Reshaping a helical minibinder against an IDEAL domain protein

The target is an IDEAL domain-containing protein from Bacillaceae, and the sequence used here may be just one domain of it.

Target sequence: MVNHYIAVQSFVHKIDCFCPGKEHSDKIKVSQGDIISFQYERTYNMVNGWYVLVQVNHSNFYIAVEDLTHYYLQGLFYTETDLELQINYLNFCVNEALDLNDEGKFKAAAEKWIELKEYREKLAGAADSSMKVSL

The binder is a 64-residue miniprotein with two helices.

Starting sequence: NKAIFLLRMAGFLAILYELMSEEVDRMKREAGGEEEREVADKAEEDMIETLERRAERTLEIANQ

Here is the predicted structure of the unmutated complex.
């Protein structure tokens, strides 16, 4: 099963170049809203450690597990479960702001709630597309 | 919220653990010689070390 994640902040990743060929790794920009798809291929390099194959937009590359965990800890990308948890929390925040008649809290929570629902929708669309083989 | 943060990180580390341990198991099953067994053992050791470091970092952040 292929896992899909969504970038909620933009960041730049330097692709490790450990292949013997000239297929040189570059910097890759992951933009807010981009889908990161784990391809479930993984490999171990005795010098550099564990890697997972991922796809971002039209690029496939191996990314170090150390880098993945680092980016995830920084909150740069979310899983589907993360989105569901945050959407549920923000729904609570919206309802709380309404009960307290707090317009500032309401606007802030509602804006984030809408943004996360858009991410969830995009992530769901990516999961559907990954199940199809395109020509 | 600290509980949500810990839940998220535990879940993500568990996914990585499954991916790496499946490959370690395959490497151990398919090791035909001493060199291949040594690589599989090193891969397992590095997997554990990586996940332990990330878990420790997660707890450090949660306690700030």
């Amino acid at each position: 099963m292929v896992n899909h994640y969504i970038a909620v902040q933009s960041f730049v990743h330097k692709i490790d170049c450990f292949c013997p060929g000239k297929e040189h790794s570059d910097k890759i920009k992951v933009s807010q809203g981009d889908i990161i798809s784990f391809q479930y291929e993984r490999t171990y390099n005795m010098v550099n450690g564990w890697y997972v194959l991922v796809q971002v937009n039209h690029s496939n590359f191996y990314i170090a597990v150390e880098d993945l965990t680092h980016y995830y800890l920084q909150g740069l990308f979310y899983t589907e479960t993360d989105l569901e948890l945050q959407i549920n929390y923000l729904n609570f925040c919206v309802n709380e702001a309404l009960d307290l008649n707090d317009e500032g809290k309401f606007k802030a929570a509602a804006e984030k709630w809408i943004e996360l629902k858009e991410y969830r929708e995009k992530l769901a669309g990516a999961a559907d597309s990954s199940m199809k083989v395109s020509l | 919220n600290k509980a949500i943060f810990l839940l998220r990180m535990a879940g993500f580390l568990a996914i990585l653990y499954e991916l790496m341990s499946e490959e370690v198991d395959r490497m151990k099953r398919e090791a035909g010689g001493e060199e291949e067994r040594e690589v599989a053992d090193k891969a397992e050791e590095d997997m554990i070390e990586t996940l332990e470091r990330r878990a420790e970092r997660t707890l450090e952040i949660a306690n700030q």

The site on the target combines strands, bearing Phe38, Arg42, Tyr44 and Trp50, with a helical surface that includes Val65, Glu66, Thr69, Tyr72, Leu73 and Asp82. Both binder helices lie against it. All structures and outcomes here are computed, not measured, with each sequence change judged by how a predictive model rates the interface. Every mutant is built on and compared with the working design, the best sequence so far. Substitutions always refer to the binder.

With p.Glu23Gln/p.Lys42Asp/p.Asp46Leu, computed binding goes down. In the binder's first helix, Gln23 keeps contact with target Trp50 but leaves target Arg42. In the second, Asp42 only grazes target Tyr44, and Leu46, unable to make the aspartate's hydrogen bond to that tyrosine, touches Trp50 instead. Any of these changes could contribute, and the starting sequence remains the working design.

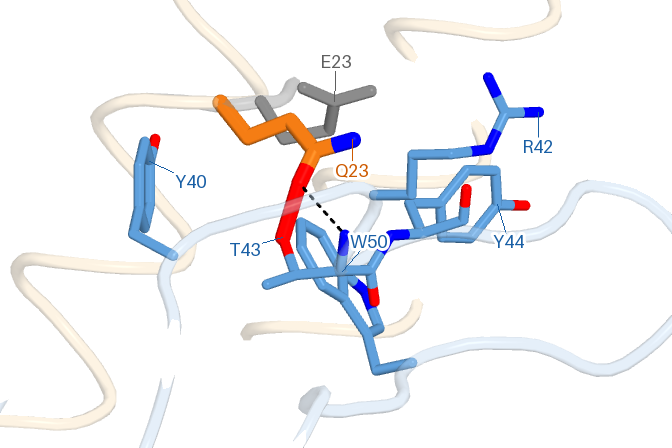
Close-up of p.Glu23Gln near target Arg42, Tyr44 and Trp50, with the old side chain gray, the new one orange and target residues blue. The close-ups each come from a single predicted structure, whose polar contacts are dashed; the text counts only contacts that most of the models share.

The mutant p.Phe12Tyr/p.Glu23Asn scores far below the working design. Binder Phe12 nestles among target Phe38, Thr69, Tyr72 and Phe77, whereas tyrosine hydrogen-bonds to Thr69 and loses both phenylalanines. Binder Asn23 no longer reaches target Arg42, and the neighboring Leu19 and Glu22 also lose their bonds to that arginine.

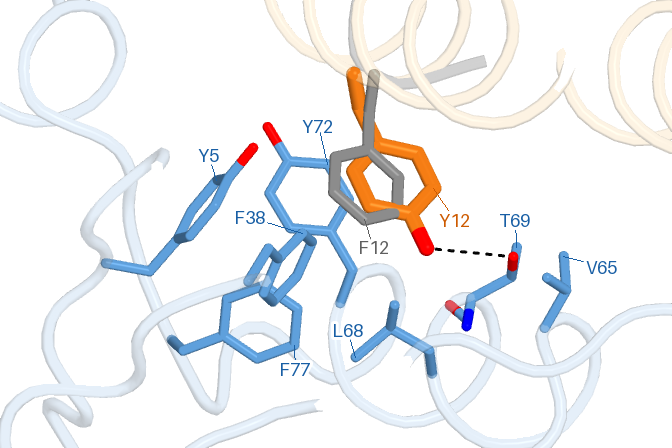
Position 12 with p.Phe12Tyr, among target Phe38, Thr69, Tyr72 and Phe77.

A predicted gain follows from p.Ile15Phe. The isoleucine, in the first helix, only brushes target Asn3 and Tyr5. The larger ring reaches target Phe38, taking over that contact from binder Phe12, and probably fills nonpolar space left open before. This mutant becomes the working design. In it, binder Phe12 touches target Tyr5 and Leu68 as well, and binder Glu23 forms a salt bridge with target Arg42.

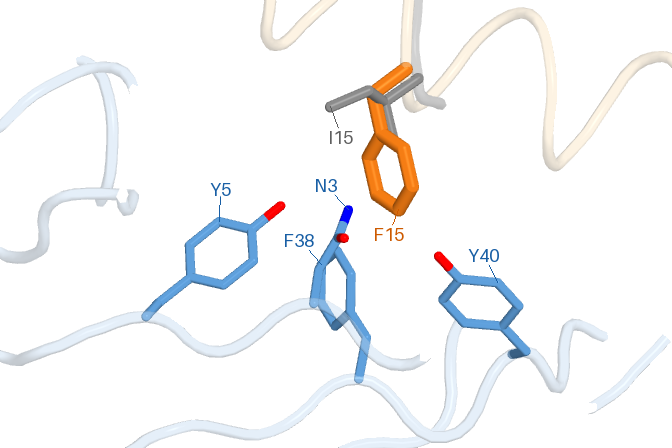
The substitution p.Ile15Phe beside target Asn3, Tyr5 and Phe38.

Under p.Arg8Gln/p.Phe12His/p.Phe15Thr, the modelled interaction gets much weaker. Binder Gln8 trades a salt bridge with target Asp82 for a neutral hydrogen bond. His12 bonds to target Thr69 but loses Tyr5 and Phe77, and Thr15 makes no lasting contact. Charge pairing and aromatic packing disappear together, so their shares cannot be separated.

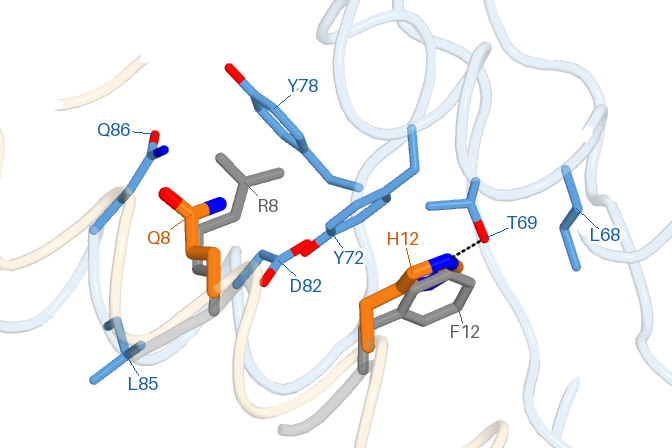
The substitutions p.Arg8Gln/p.Phe12His with target Thr69, Tyr72, Tyr78 and Asp82.

The pair p.Glu23Tyr/p.Ala43Thr brings a large predicted loss. Binder Tyr23 spreads over target Thr43, Tyr44, Asn45 and Trp50, but Arg42 loses its links to binder positions 19, 22 and 23. Binder Ala43 sits against target Tyr44 and Trp50, with a backbone hydrogen bond to the latter. Threonine loses that bond and Tyr44, perhaps because the space is too tight for a branched side chain.

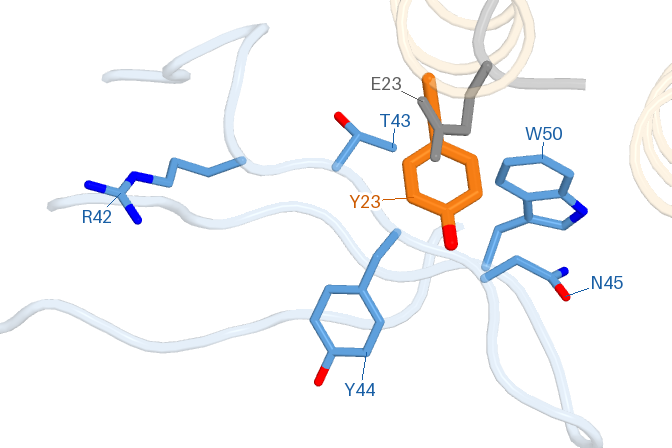
Position 23 with p.Glu23Tyr, near target Arg42, Tyr44, Asn45 and Trp50.

On its own, p.Phe12Leu lowers computed binding. Leucine still touches target Tyr5, Thr69 and Tyr72 but falls short of Leu68 and Phe77. Being hydrophobic is apparently not enough here, and the pocket seems to need the reach of a flat ring.

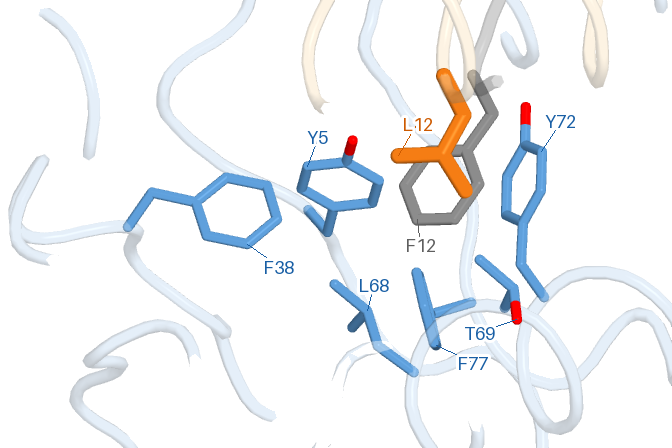
The substitution p.Phe12Leu among target Tyr5, Leu68, Thr69, Tyr72 and Phe77.

The single mutant p.Glu23Trp scores below the working design. Tryptophan lies against target Arg42 and Trp50, as glutamate does, but cannot form the salt bridge. With no other contact changing, the negative charge looks more valuable than added bulk.

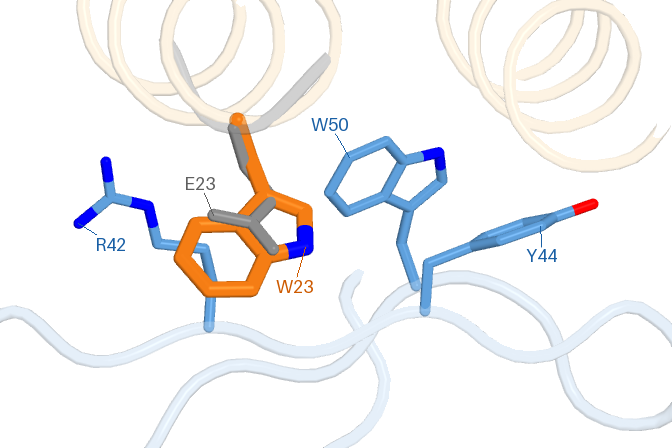
The substitution p.Glu23Trp next to target Arg42, Tyr44 and Trp50.

For p.Phe12Tyr/p.Met27Glu/p.Ala43Leu, computed binding drops steeply. The model cannot place this binder reliably, so its contacts offer no explanation. The substitutions add a hydroxyl in the aromatic pocket, a charge near target Tyr44 and bulk beside target Trp50, any of which might be disruptive.

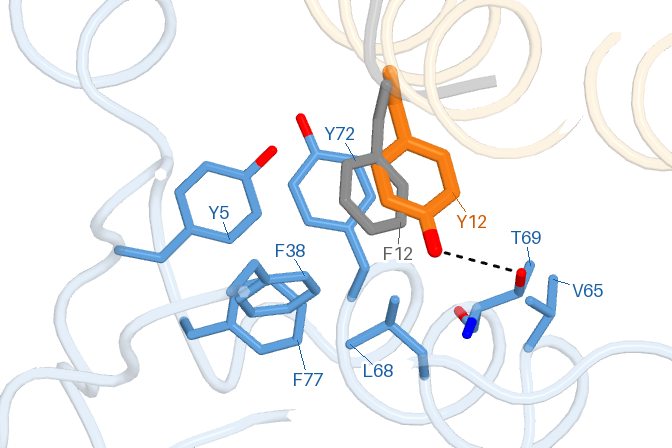
Position 12 with p.Phe12Tyr, shown with target Tyr5, Leu68, Tyr72 and Phe77.

Taken alone, p.Phe12Tyr makes the modelled interaction far weaker. The tyrosine hydrogen-bonds to both the side chain and backbone of target Thr69, yet loses Tyr5, Leu68 and Phe77. One hydroxyl is thus enough for a large predicted loss, probably because satisfying it draws the ring out of its nonpolar seat.

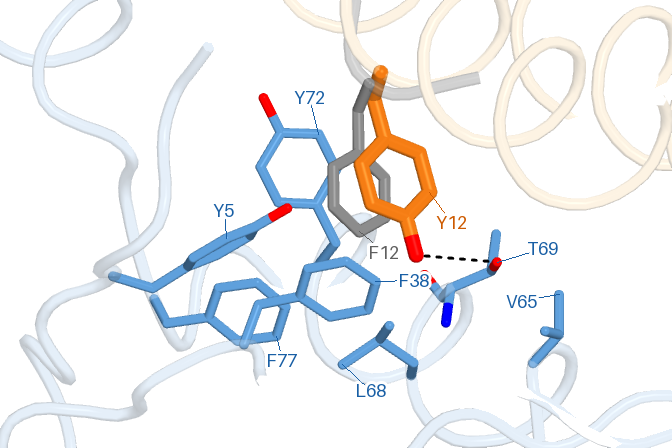
The substitution p.Phe12Tyr with target Tyr5, Leu68, Thr69 and Phe77.

The mutant p.Arg8Phe/p.Ala43Lys falls far below the working design in the prediction. Its placement is too uncertain for contacts to be read. Phenylalanine cannot pair with target Asp82, and lysine may crowd target Tyr44 and Trp50, but neither explanation is established.

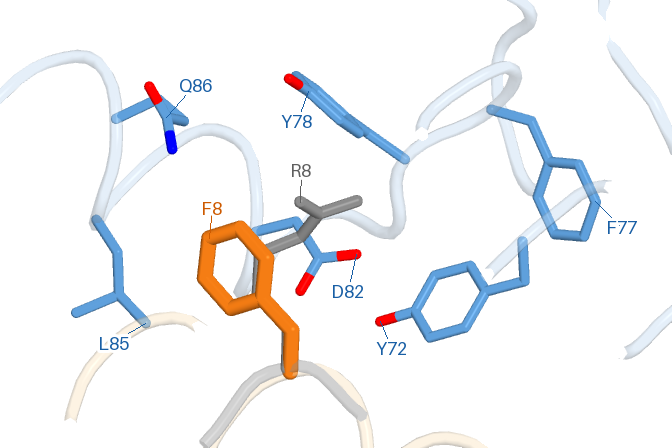
The substitution p.Arg8Phe near target Tyr72, Tyr78 and Asp82.

With p.Asn1Ile/p.Met20Leu/p.Met47Phe, the predicted loss is large. Ile1, at the binder's tip, retains contact with target Tyr89. Leu20 exchanges target Val65 for Arg42, and both it and Phe47 still touch target Trp50. Farther along, the second helix loses contacts with target Glu66, His70 and Leu73. Replacing two flexible methionines with stiffer shapes may disturb how that helix sits.

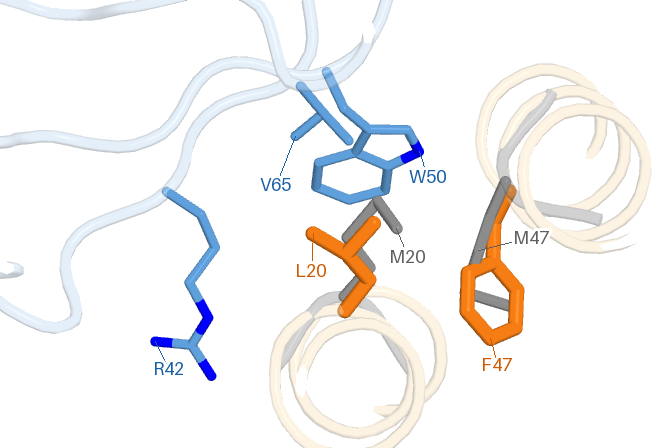
The substitutions p.Met20Leu/p.Met47Phe around target Arg42, Trp50 and Val65.

Computed binding goes up with p.Met9Ala/p.Gly11Arg/p.Arg53Lys. Binder Gly11 has no stable contact, whereas arginine rests against target Thr81 and hydrogen-bonds to it. Replacing glycine may also steady the first helix, and binder Leu7 now meets target Leu85. However, Ala9 largely withdraws from target Tyr72 and Leu73, Lys53 loses the salt bridge to target Glu66, and binder Thr50 and Arg54 lose their bonds to that glutamate too. Arg11 is a plausible source of the gain, though it is not tested alone. All three substitutions enter the working design.

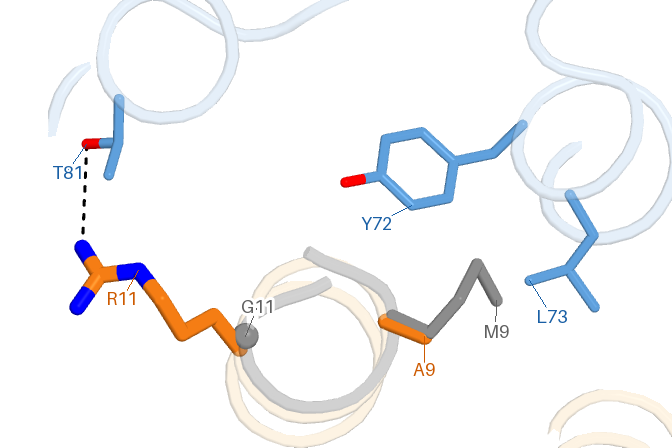
The substitutions p.Met9Ala/p.Gly11Arg with target Tyr72, Leu73 and Thr81.

The modelled interaction weakens with p.Leu7Lys/p.Glu23Arg/p.Lys42Leu. Binder Lys7 nearly lets go of target Leu85, as binder Leu42 does of target Tyr44 and Met46. Arg23 keeps the glutamate's neighbors but replaces its salt bridge with a positive charge beside target Arg42, which binder Arg26 also approaches. Repulsion probably adds to the cost of lost packing.

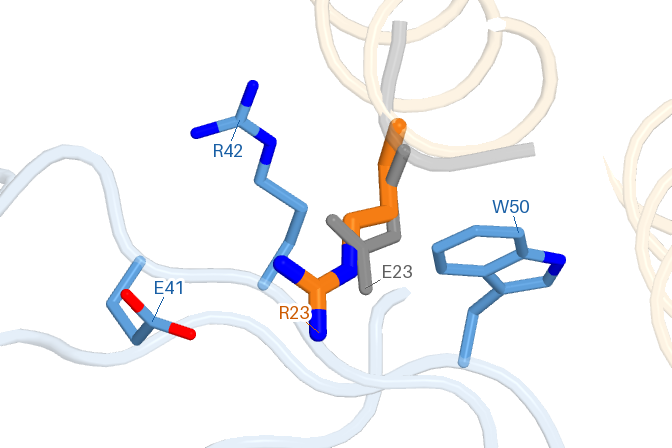
The substitution p.Glu23Arg beside target Glu41, Arg42 and Trp50.

A predicted loss comes with p.Met20Leu/p.Val39Ile/p.Thr58Trp. Binder Leu20 keeps target Trp50 and Val65 and adds Arg42, Ile39 keeps target Tyr44 and Met46, and Trp58 newly covers target Tyr72 and Leu73. Meanwhile, binder Arg8 loses its backbone hydrogen bond to Tyr72, and binder Arg57 leaves Leu73. The bulky tryptophan may displace existing contacts, although the cause is not isolated.

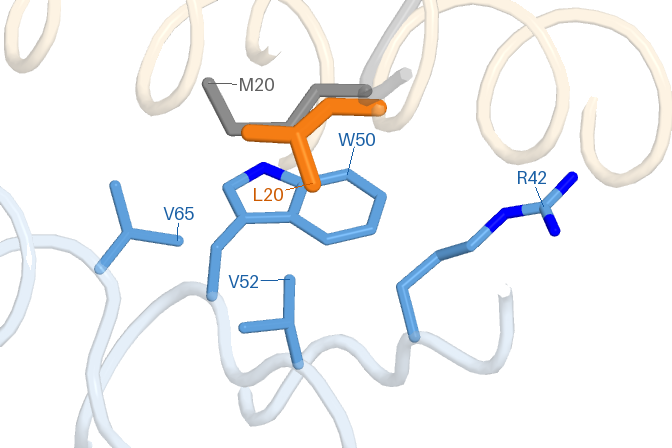
The substitution p.Met20Leu among target Arg42, Trp50, Val52 and Val65.

The substitution p.Arg8Tyr reduces computed binding. Tyrosine preserves the backbone hydrogen bond to target Tyr72 and still touches Asp82, but the salt bridge and the contact with Tyr78 are gone. Together with the glutamine and phenylalanine mutants, this suggests that the position benefits from a long, positively charged side chain.

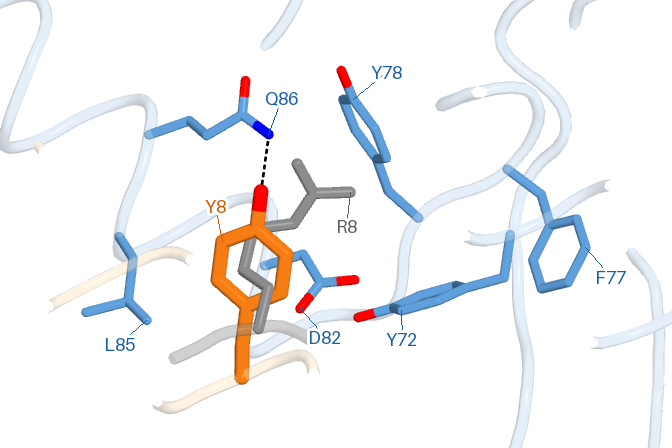
The substitution p.Arg8Tyr with target Tyr72, Tyr78 and Asp82.

With p.Phe12Asn, the design scores far lower. The small amide touches only target Tyr72, abandoning Tyr5, Leu68, Thr69 and Phe77. It presumably leaves the pocket underfilled while bringing polarity into it, which fits the milder predicted loss with leucine.

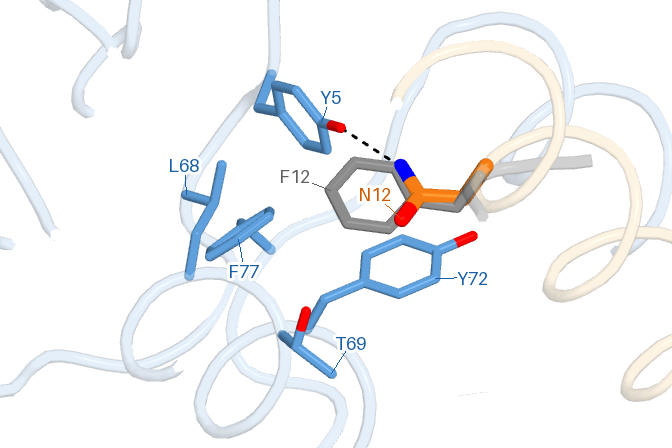
The substitution p.Phe12Asn among target Tyr5, Leu68, Thr69, Tyr72 and Phe77.

Computed binding is essentially unchanged by p.Asp41Glu. Neither acid holds a contact with the target from this position in the second helix, so the extra length has nothing to act on. The working design keeps aspartate.

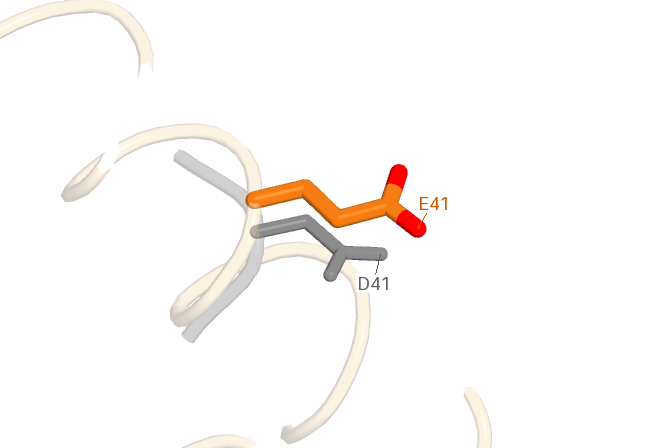
The substitution p.Asp41Glu, with no target residue close enough to be drawn.

The modelled interaction gets stronger with p.Thr50Leu/p.Arg54Met. Binder Thr50 only skims target Val65 and Glu66, while leucine settles against both. Met54 gives up the arginine's hydrogen bond to target Thr69 but lies along Thr69 and His70. Binder Leu16 also gains target Val65, and binder Lys53 forms a salt bridge with Glu66. Nonpolar side chains seem to fit this target helix well, with lysine supplying the charge. The pair, whose effects are not separated, joins the working design.

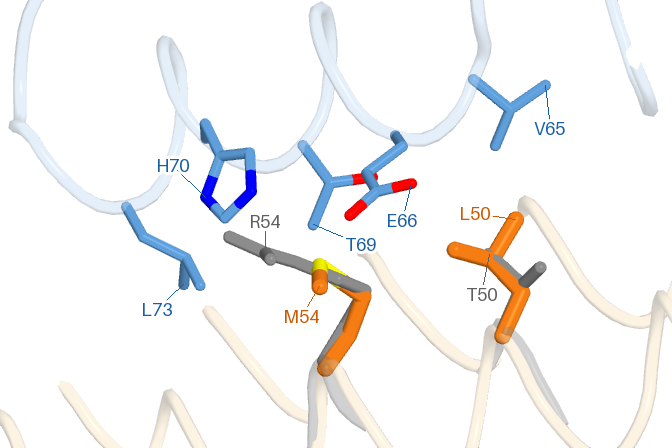
The substitutions p.Thr50Leu/p.Arg54Met along target Val65, Glu66, Thr69 and His70.

The mutant p.Leu7Tyr/p.Glu52Lys/p.Arg57Glu scores about level with the working design. Binder Tyr7 touches target Leu85 as leucine does, and position 52 stays out of contact. Glu57 exchanges target Leu73 for a hydrogen bond to His70 but comes near the like-charged Glu66. These effects may cancel or simply be small, and none of the substitutions is kept.

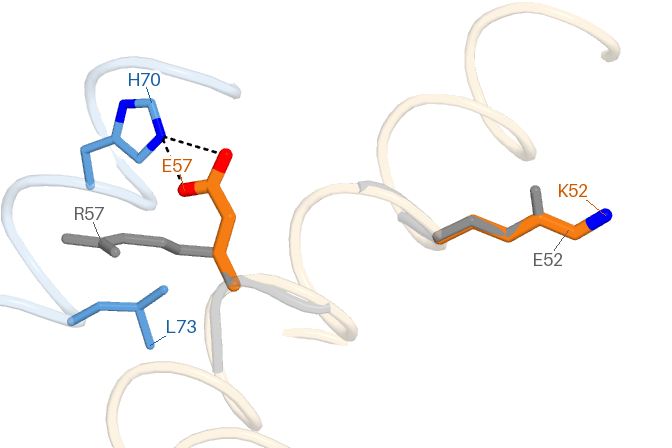
The substitutions p.Glu52Lys/p.Arg57Glu, shown with target His70 and Leu73.

The best design overall carries p.Met9Ala/p.Gly11Arg/p.Ile15Phe/p.Thr50Leu/p.Arg53Lys/p.Arg54Met. It scores far above the start, and its interface is predicted with confidence.

Final sequence: NKAIFLLRAARFLAFLYELMSEEVDRMKREAGGEEEREVADKAEEDMIELLEKMAERTLEIANQ

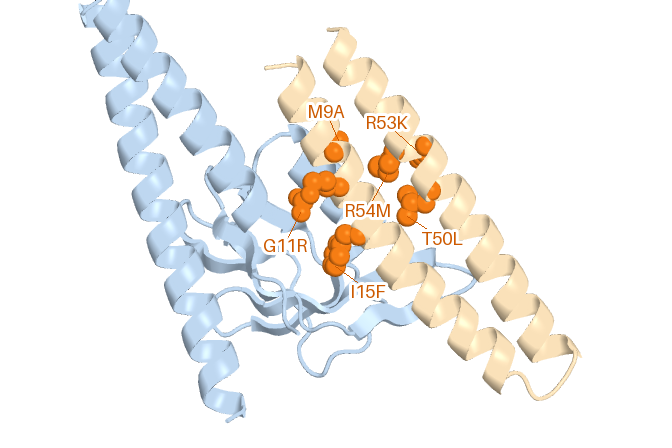
The final complex, with the target pale blue, the binder pale orange and side chains that differ from the start as orange spheres.

Against this target, the predictions favor a nonpolar center flanked by matched charges. Single substitutions give the firmest support, pointing to binder Phe12 in the pocket of target Leu68, Thr69, Tyr72 and Phe77, Phe15 against target Phe38, Arg8 paired with target Asp82, and Glu23 paired with target Arg42. Combined substitutions also favor binder Leu50 and Met54 along the target helix from Val65 to His70, and a design with Arg11 reaching target Thr81. More tentatively, they support keeping a small Ala43 and flexible methionines at binder positions 20 and 47 around target Trp50. The changes to avoid are polar or smaller side chains at position 12, even ones that add hydrogen bonds, removal of the charge at 8 or 23, and probably added bulk at 43.